# Mutating a minibinder against glycine cleavage system H protein

The target was glycine cleavage system H protein from Alphaproteobacteria: MSIVRFNDNHQWVRLDGSEAVVGITDYAQTQLGEIVHVDLPQVGKRVEQAREVAAIESVKVANELLAPLSGEVTGVNTALNDDPAKINGDPMGKGWLFKLRLADAKEFDALLDEEAYKRFVNALGTTNL

The starting binder was a 63-residue minibinder: SNFLNVDLEDLAEELRREGKEAGMSVEDYIEKLMEEALALPEKERKRRIRILKRVLKIVREQQ

Here is the predicted structure of the unmutated complex.
């Protein structure tokens, strides 16, 4: 059974053993608008948590994506090269971005579970100033 | 600036101002920036040109 956790940059991570699948949340794709391009990492690249690993461009923004966890890239969703809007339509399924073989399981344990992430997102909508 | 983490309408407004300060139309200024981007490494060059082309579309649609 896989486990899904989140970070405060609105990324989800689905972990099954040492394989992690990474994408952006429904909240994130809503905020970005229509996604028109993604820059995916190369398979085999070693990445460190919080370092740039990918990029997403929409009709209204261009954003860096930081690695949610340290590890090695083991797969990328090449379907997004021709149809990046799959991220808008199915961000936690067909819109997955890349896969990592994790280097440090403690990094995953520190991520938000679903309940904590929902509270985090709720707080964004009710606070400021 | 590498034009990441940016709202593209805000970037268009910034480039209008910079073009005006340089004595250029925003369209000519954007084309100048795309020409300058040709000197960048391939990955950065492609990204910057892609973003600038999208900003140019925004600028033209606003006119």
């Amino acid at each position: 059974m896989s486990i899904v956790r989140f970070n405060d940059n609105h990324q989800w991570v689905r972990l099954d053993g040492s394989e992690a699948v990474v994408g952006i949340t429904d909240y994130a794709q809503t905020q970005l608008g229509e996604i028109v391009h993604v820059d995916l990492p190369q398979v085999g690249k070693r990445v460190e948590q919080a370092r740039e690993v990918a990029a997403i461009e929409s009709v209204k923004v261009a954003n860096e994506l930081l690695a949610p966890l340290s590890g090695e890239v083991t797969g990328v969703n090449t379907a997004l090269n021709d149809d990046p809007a799959k991220i808008n339509g199915d961000p936690m399924g067909k819109g997955w971005l890349f896969k990592l073989r994790l280097a440090d399981a403690k990094e995953f344990d520190a991520l938000l579970d679903e309940e904590a992430y929902k509270r985090f997102v709720n707080a964004l909508g009710t606070t400021n100033l | 600036s590498n034009f990441l983490n940016v709202d593209l309408e805000d970037l268009a407004e910034e480039l209008r101002r910079e073009g005006k300060e340089a004595g250029m139309s925003v369209e000519d200024y954007i084309e100048k920036l795309m020409e300058e981007a040709l000197a960048l490494p391939e990955k950065e060059r492609k990204r910057r040109i892609r973003i600038l082309k999208r900003v140019l579309k925004i600028v033209r649609e606003q006119q």

All structures and outcomes below were computed, and none was measured in the laboratory.

The target site consisted mostly of strands. It offered acidic side chains at Asp39, Glu57 and Glu64, a ring at His37, and a stretch from Ser58 to Glu64 that included a loop at Val59 and Lys60.

The binder's Leu4 lay against target Glu64, while its Asn5, Val6 and Leu8 made backbone hydrogen bonds along that stretch. Binder helix 3 presented Arg47, Arg50, Ile51 and Arg54. Each mutant was made from, and compared with, the best design so far, called the parent sequence.

## R47T

R47T gave a predicted loss. Binder Arg47 had formed a salt bridge with target Asp39, which short, neutral threonine cannot do. The mutant could not be placed reliably on the target.

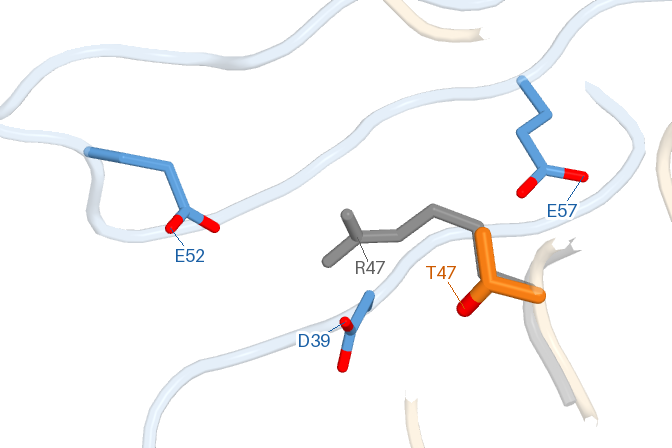
R47T near target Asp39, Glu52 and Glu57, with the old side chain gray, the new one orange and target residues blue. The close-ups each come from a single predicted structure, whose polar contacts are dashed; only those that persist from model to model count as bonds in the text.

## R47N

R47N was predicted to weaken binding greatly, and left the binding geometry uncertain. Asparagine can hydrogen-bond but, like threonine, has no charge, suggesting that polarity alone was insufficient opposite target Asp39.

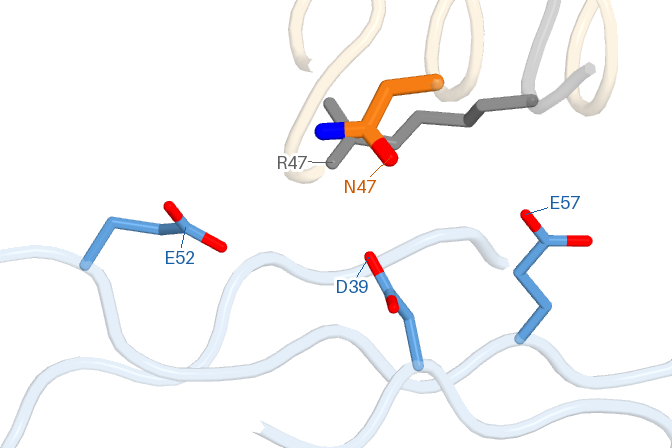
R47N with target Asp39, Glu52 and Glu57.

## L8K/R50M/I51T

Predicted affinity was far lower for L8K/R50M/I51T. Binder Leu8, in helix 1, had rested against target Lys60 and Val61, and Ile51 against target Ala62. Both became more polar, while methionine removed the charge that Arg50 had paired with target Asp39 and Glu57. No dependable complex emerged, and no single mutation could be blamed.

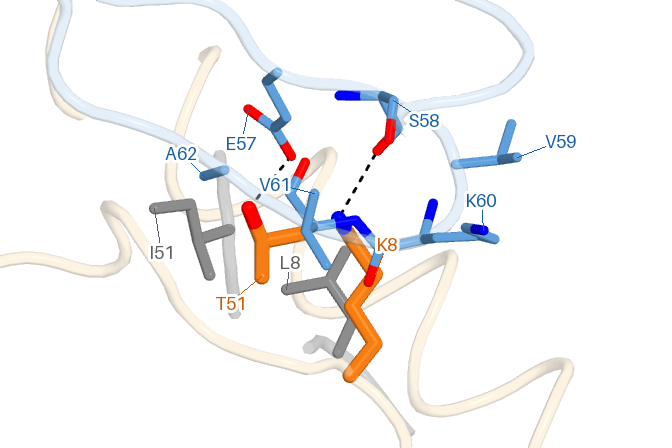
L8K and I51T beside target Glu57 through Ala62.

## L4A/N5H/R54V

L4A/N5H/R54V produced a large predicted loss. It shortened the binder side chains that had touched target Glu64 and Val59, and replaced Asn5, a strand residue hydrogen-bonded to the target backbone. Any of these could have mattered, and the new contacts were unresolved.

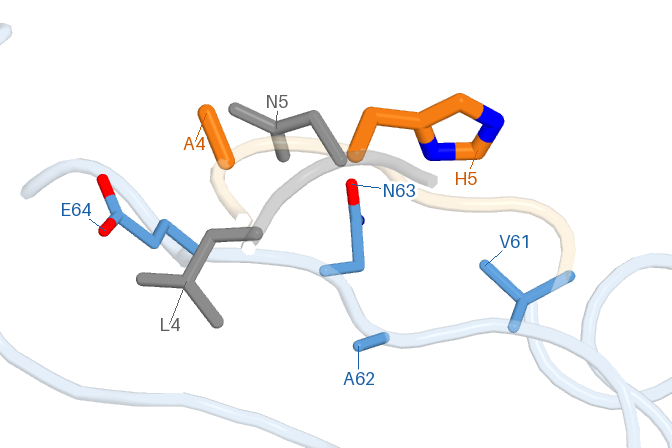
N5H and L4A beside target Val61 through Glu64.

## N2L/N5G/L8E

With N2L/N5G/L8E, predicted affinity decreased sharply, and the binder's placement was unclear. Binder Asn2 had made no lasting target contact. Glycine may have loosened the strand pairing with target Ala62, and glutamate may have suited the nonpolar target Val61 poorly, but these effects were not separated.

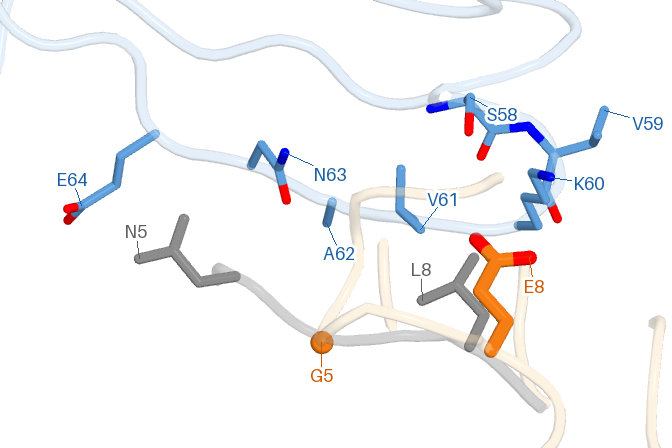
L8E and N5G, overlaid on the parent's pose, with target Ser58 through Glu64.

## R50S

R50S alone caused a large predicted loss. Binder Arg50 had lain against target His37, hydrogen-bonded to it, and formed salt bridges with target Asp39 and Glu57. Serine probably lacked both the reach and the charge for this role, though the model offered no trustworthy arrangement to inspect.

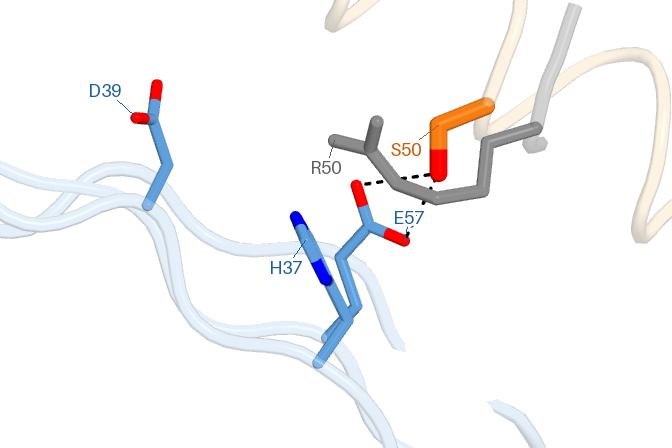
R50S with target His37, Asp39 and Glu57.

## F3Q/D7E/R54E

F3Q/D7E/R54E was predicted to weaken binding severely. Binder Phe3 and Asp7 had only grazed target Ala62 and Lys60, respectively, while Arg54 had leaned on target Val59. Reversing a charge near an acidic surface plausibly caused repulsion, but the accompanying mutations and an uncertain pose left that unproven.

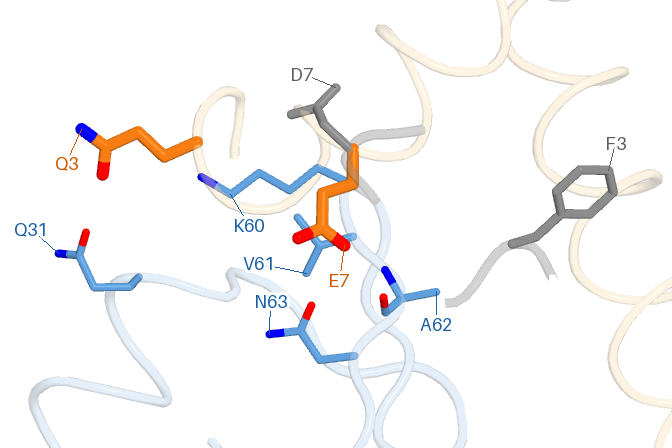
D7E and F3Q, overlaid on the parent's pose, with target Gln31 and Lys60 through Asn63.

## L4F

L4F left predicted affinity about the same. In the binder's opening loop, leucine had touched target Glu64, whereas phenylalanine met target Gln31, Leu32 and Val61. Binder Arg47 also gained a salt bridge to target Glu52, and binder Arg54 a contact with target Val36. New contacts need not mean a better design, and the parent sequence stayed unchanged.

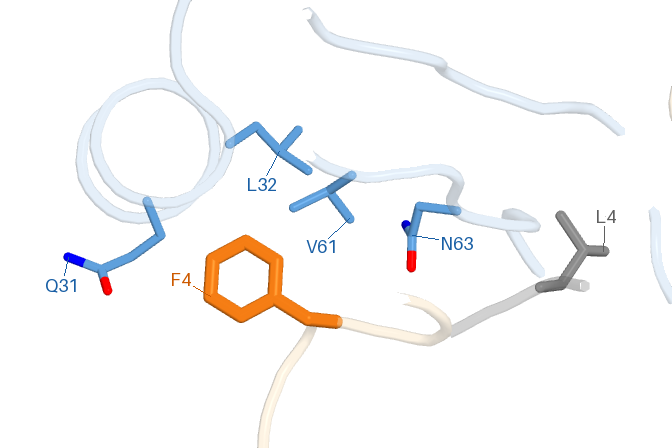
L4F with target Gln31, Leu32, Val61 and Asn63, the old binder overlaid on the new pose.

## F3N

F3N made no appreciable difference to predicted affinity and was not kept. The binder loop lost its faint touch on target Ala62. Meanwhile, binder Leu4 reached target Leu66, and binder Asn5 contacted target Val61 and hydrogen-bonded to target Asn63. The ring at position 3 thus appeared dispensable.

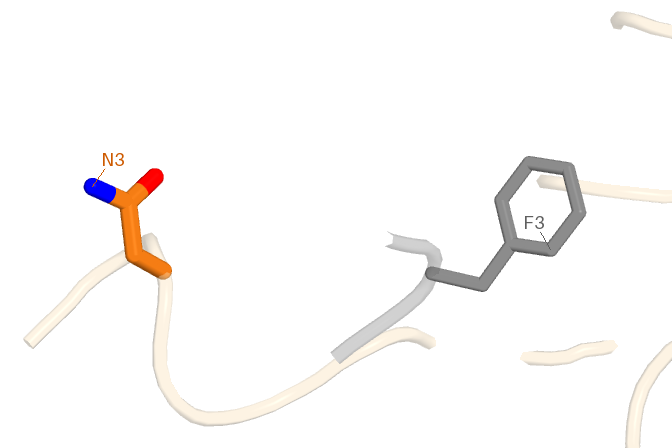
F3N, the old binder overlaid on the new pose, with no target residue near enough to draw.

## R50Y

Predicted affinity was much lower with R50Y, for which no convincing bound structure was found. Tyrosine could in principle stack on target His37, but cannot form salt bridges with target Asp39 and Glu57. Bulk and a hydroxyl apparently did not replace arginine's charge.

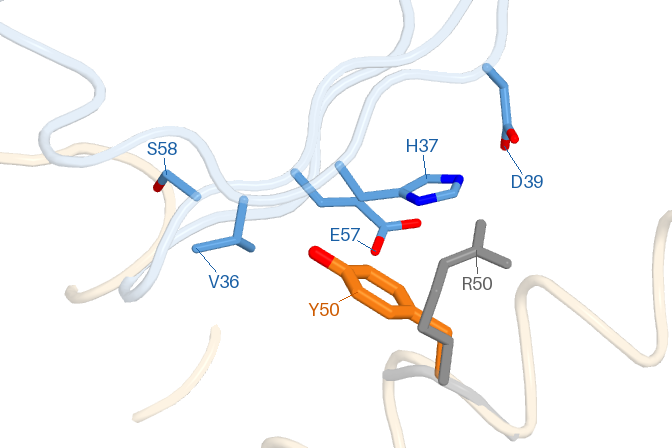
R50Y, overlaid on the parent's pose, near target His37, Asp39 and Glu57.

## L4F/D7N/L8Y

L4F/D7N/L8Y brought a predicted gain and became the parent sequence. Binder Tyr8 retained leucine's backbone hydrogen bond to target Lys60 and its packing against Lys60 and Val61. It added contacts with target Val59 and Ala62, plus hydrogen bonds to the backbone of target Ser58 and Val61. A broad ring with a polar tip seemed well suited to this mix of nonpolar side chains and available backbone.

Binder Asn7 settled against target Val61, Phe4 kept the contact with target Glu64, and Arg54 now met target Glu57. Since L4F alone had been neutral, the other mutations were likelier contributors, although neither was isolated.

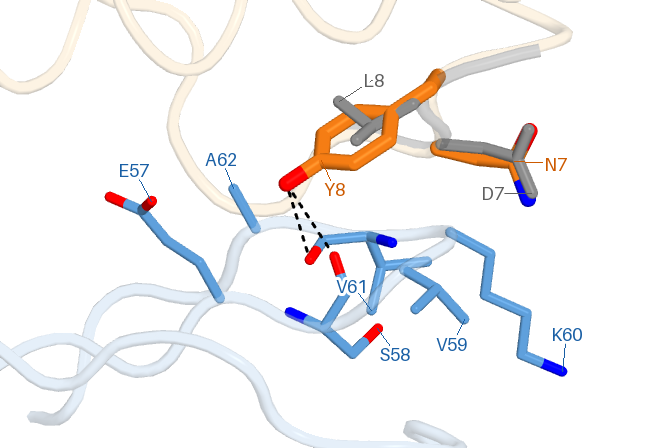
L8Y and D7N beside target Glu57 through Ala62.

## N5E

N5E decreased predicted affinity relative to the new parent sequence. Binder Asn5 had hydrogen-bonded to the backbone of target Ala62 and Glu64, whereas glutamate merely brushed target Ala62 and Asn63. Trading an amide donor for a negative charge near target Glu64 may have disturbed the strand.

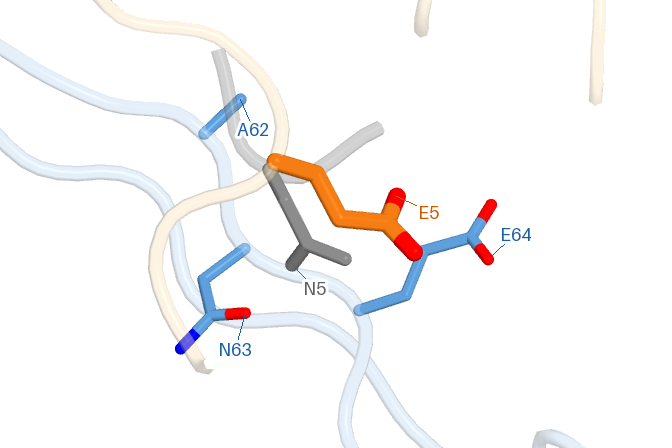
N5E with target Ala62, Asn63 and Glu64.

## F4K/N5H/V6W

F4K/N5H/V6W was predicted to weaken binding. Binder Lys4 added a backbone hydrogen bond with target Glu64, and Trp6 preserved the one with target Ala62. Binder His5 exchanged asparagine's bonds to the target backbone for packing and hydrogen bonding with target Asn63. That exchange or tryptophan's bulk might have been costly, but the contacts did not settle the cause.

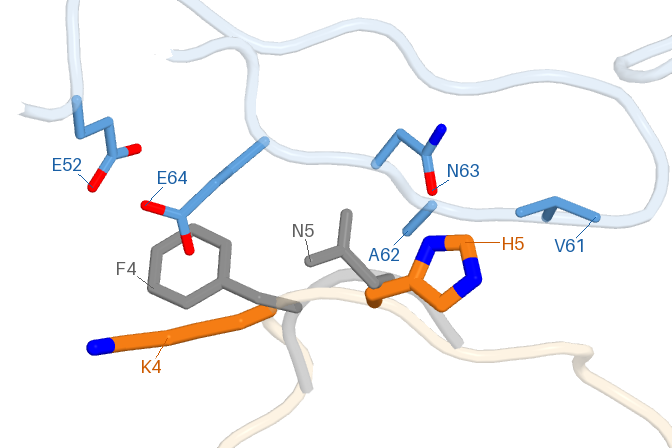
N5H and F4K near target Glu52 and Val61 through Glu64.

## R50V

A large predicted loss followed R50V, and the complex was poorly defined. Small, nonpolar valine offered neither a side-chain hydrogen bond to target His37 nor a charge for target Asp39 and Glu57. As with serine and tyrosine, the likely problem was losing arginine's combination of length and charge.

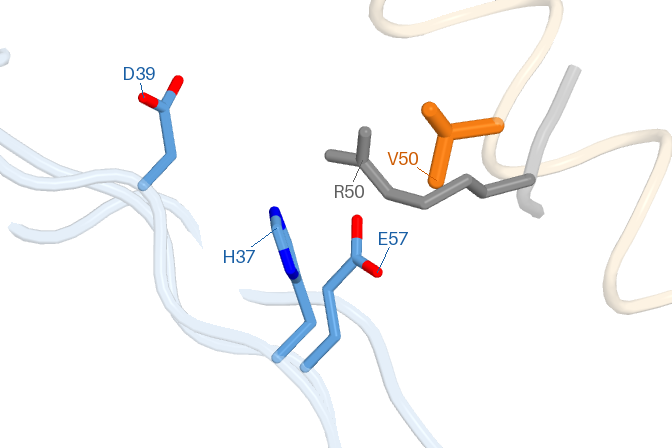
R50V with target His37, Asp39 and Glu57.

## R54K

R54K lowered predicted affinity greatly. In this parent sequence, binder Arg54 lay along target Glu57 and formed a salt bridge with it. Lysine only skimmed target Val36 and Ser58, and binder Tyr8 lost its hydrogen bond to target Ser58. Charge was conserved, so arginine's flat guanidinium group, which donates hydrogen bonds across a wider span, probably mattered.

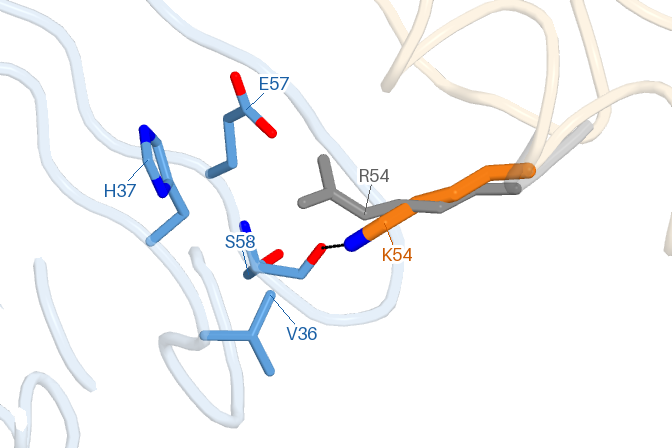
R54K with target Val36, His37, Glu57 and Ser58.

## F4N

F4N increased predicted affinity greatly and was carried into the parent sequence. Binder Asn4 stayed against target Glu64 and added a backbone hydrogen bond with it, while binder Asn5 lost its backbone bond to target Ala62. Asparagine may have favored a loop shape that paired better with the target strand. However, Lys4 had made the same contacts within a mutant predicted to bind more weakly, so the new bond was at most a tentative explanation.

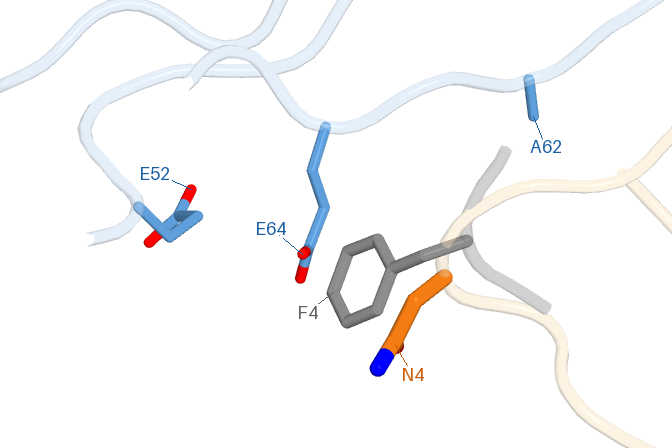
F4N with target Glu52, Ala62 and Glu64.

## V6I

Predicted affinity was lower with V6I. Both residues made the same backbone hydrogen bond from the binder's strand to target Ala62, so the contacts did not explain the cost of the extra carbon.

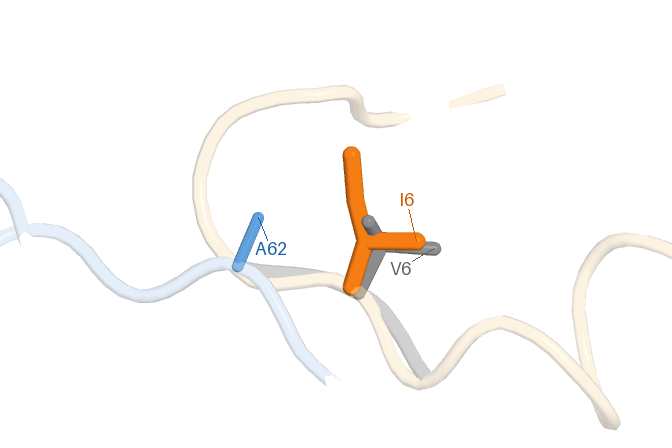
V6I with target Ala62.

## Y8T

Y8T led to a large predicted loss. Binder Thr8 hydrogen-bonded to the backbone of target Val59 and Lys60, but lost tyrosine's packing across target Val59 to Ala62 and its bonds to target Ser58 and Val61. Binder Asn7 also parted from target Val61. A hydroxyl on a short side chain apparently could not replace the ring's reach and surface.

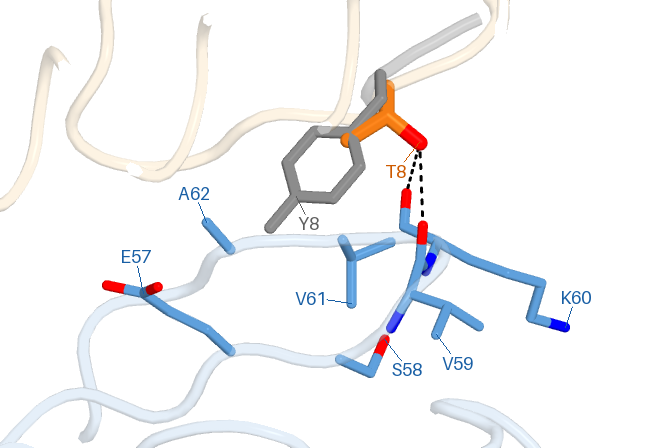
Y8T beside target Glu57 through Ala62.

## The final design

The best design was L4N/D7N/L8Y relative to the start, with far higher predicted affinity and a confidently modelled interface. Its sequence was: SNFNNVNYEDLAEELRREGKEAGMSVEDYIEKLMEEALALPEKERKRRIRILKRVLKIVREQQ

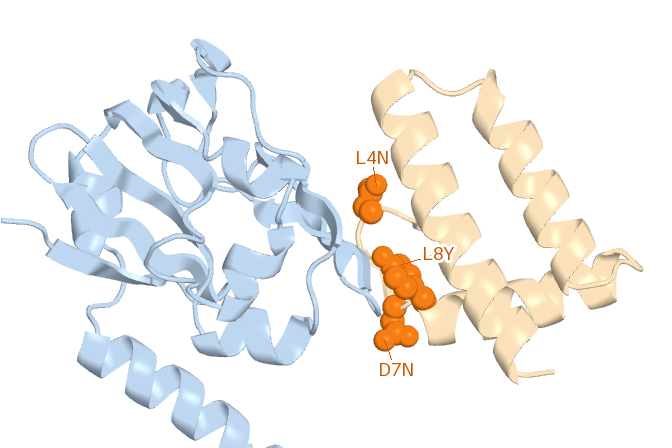
The final complex, with the target pale blue, the binder pale orange and side chains that differ from the start as orange spheres.

## What this target wants from a binder

The predictions favored a short binder segment hydrogen-bonded along target Ala62 to Glu64, with asparagine at positions 4 and 5 and valine at 6. They also favored Tyr8 covering target Ser58 to Ala62, accompanied by Asn7, whose own contribution was untested.

On helix 3, they favored arginines at 47, 50 and 54. In the final model each formed a salt bridge with target Glu57, and Arg50 also engaged target His37 and Asp39. Binder Lys43 and Ile51 added packing against target Asp39 and Ala62, respectively.

The predictions argued against neutral replacements at binder positions 47 and 50, glutamate at 5 and threonine at 8, and even against the conservative choices of lysine at 54 and isoleucine at 6.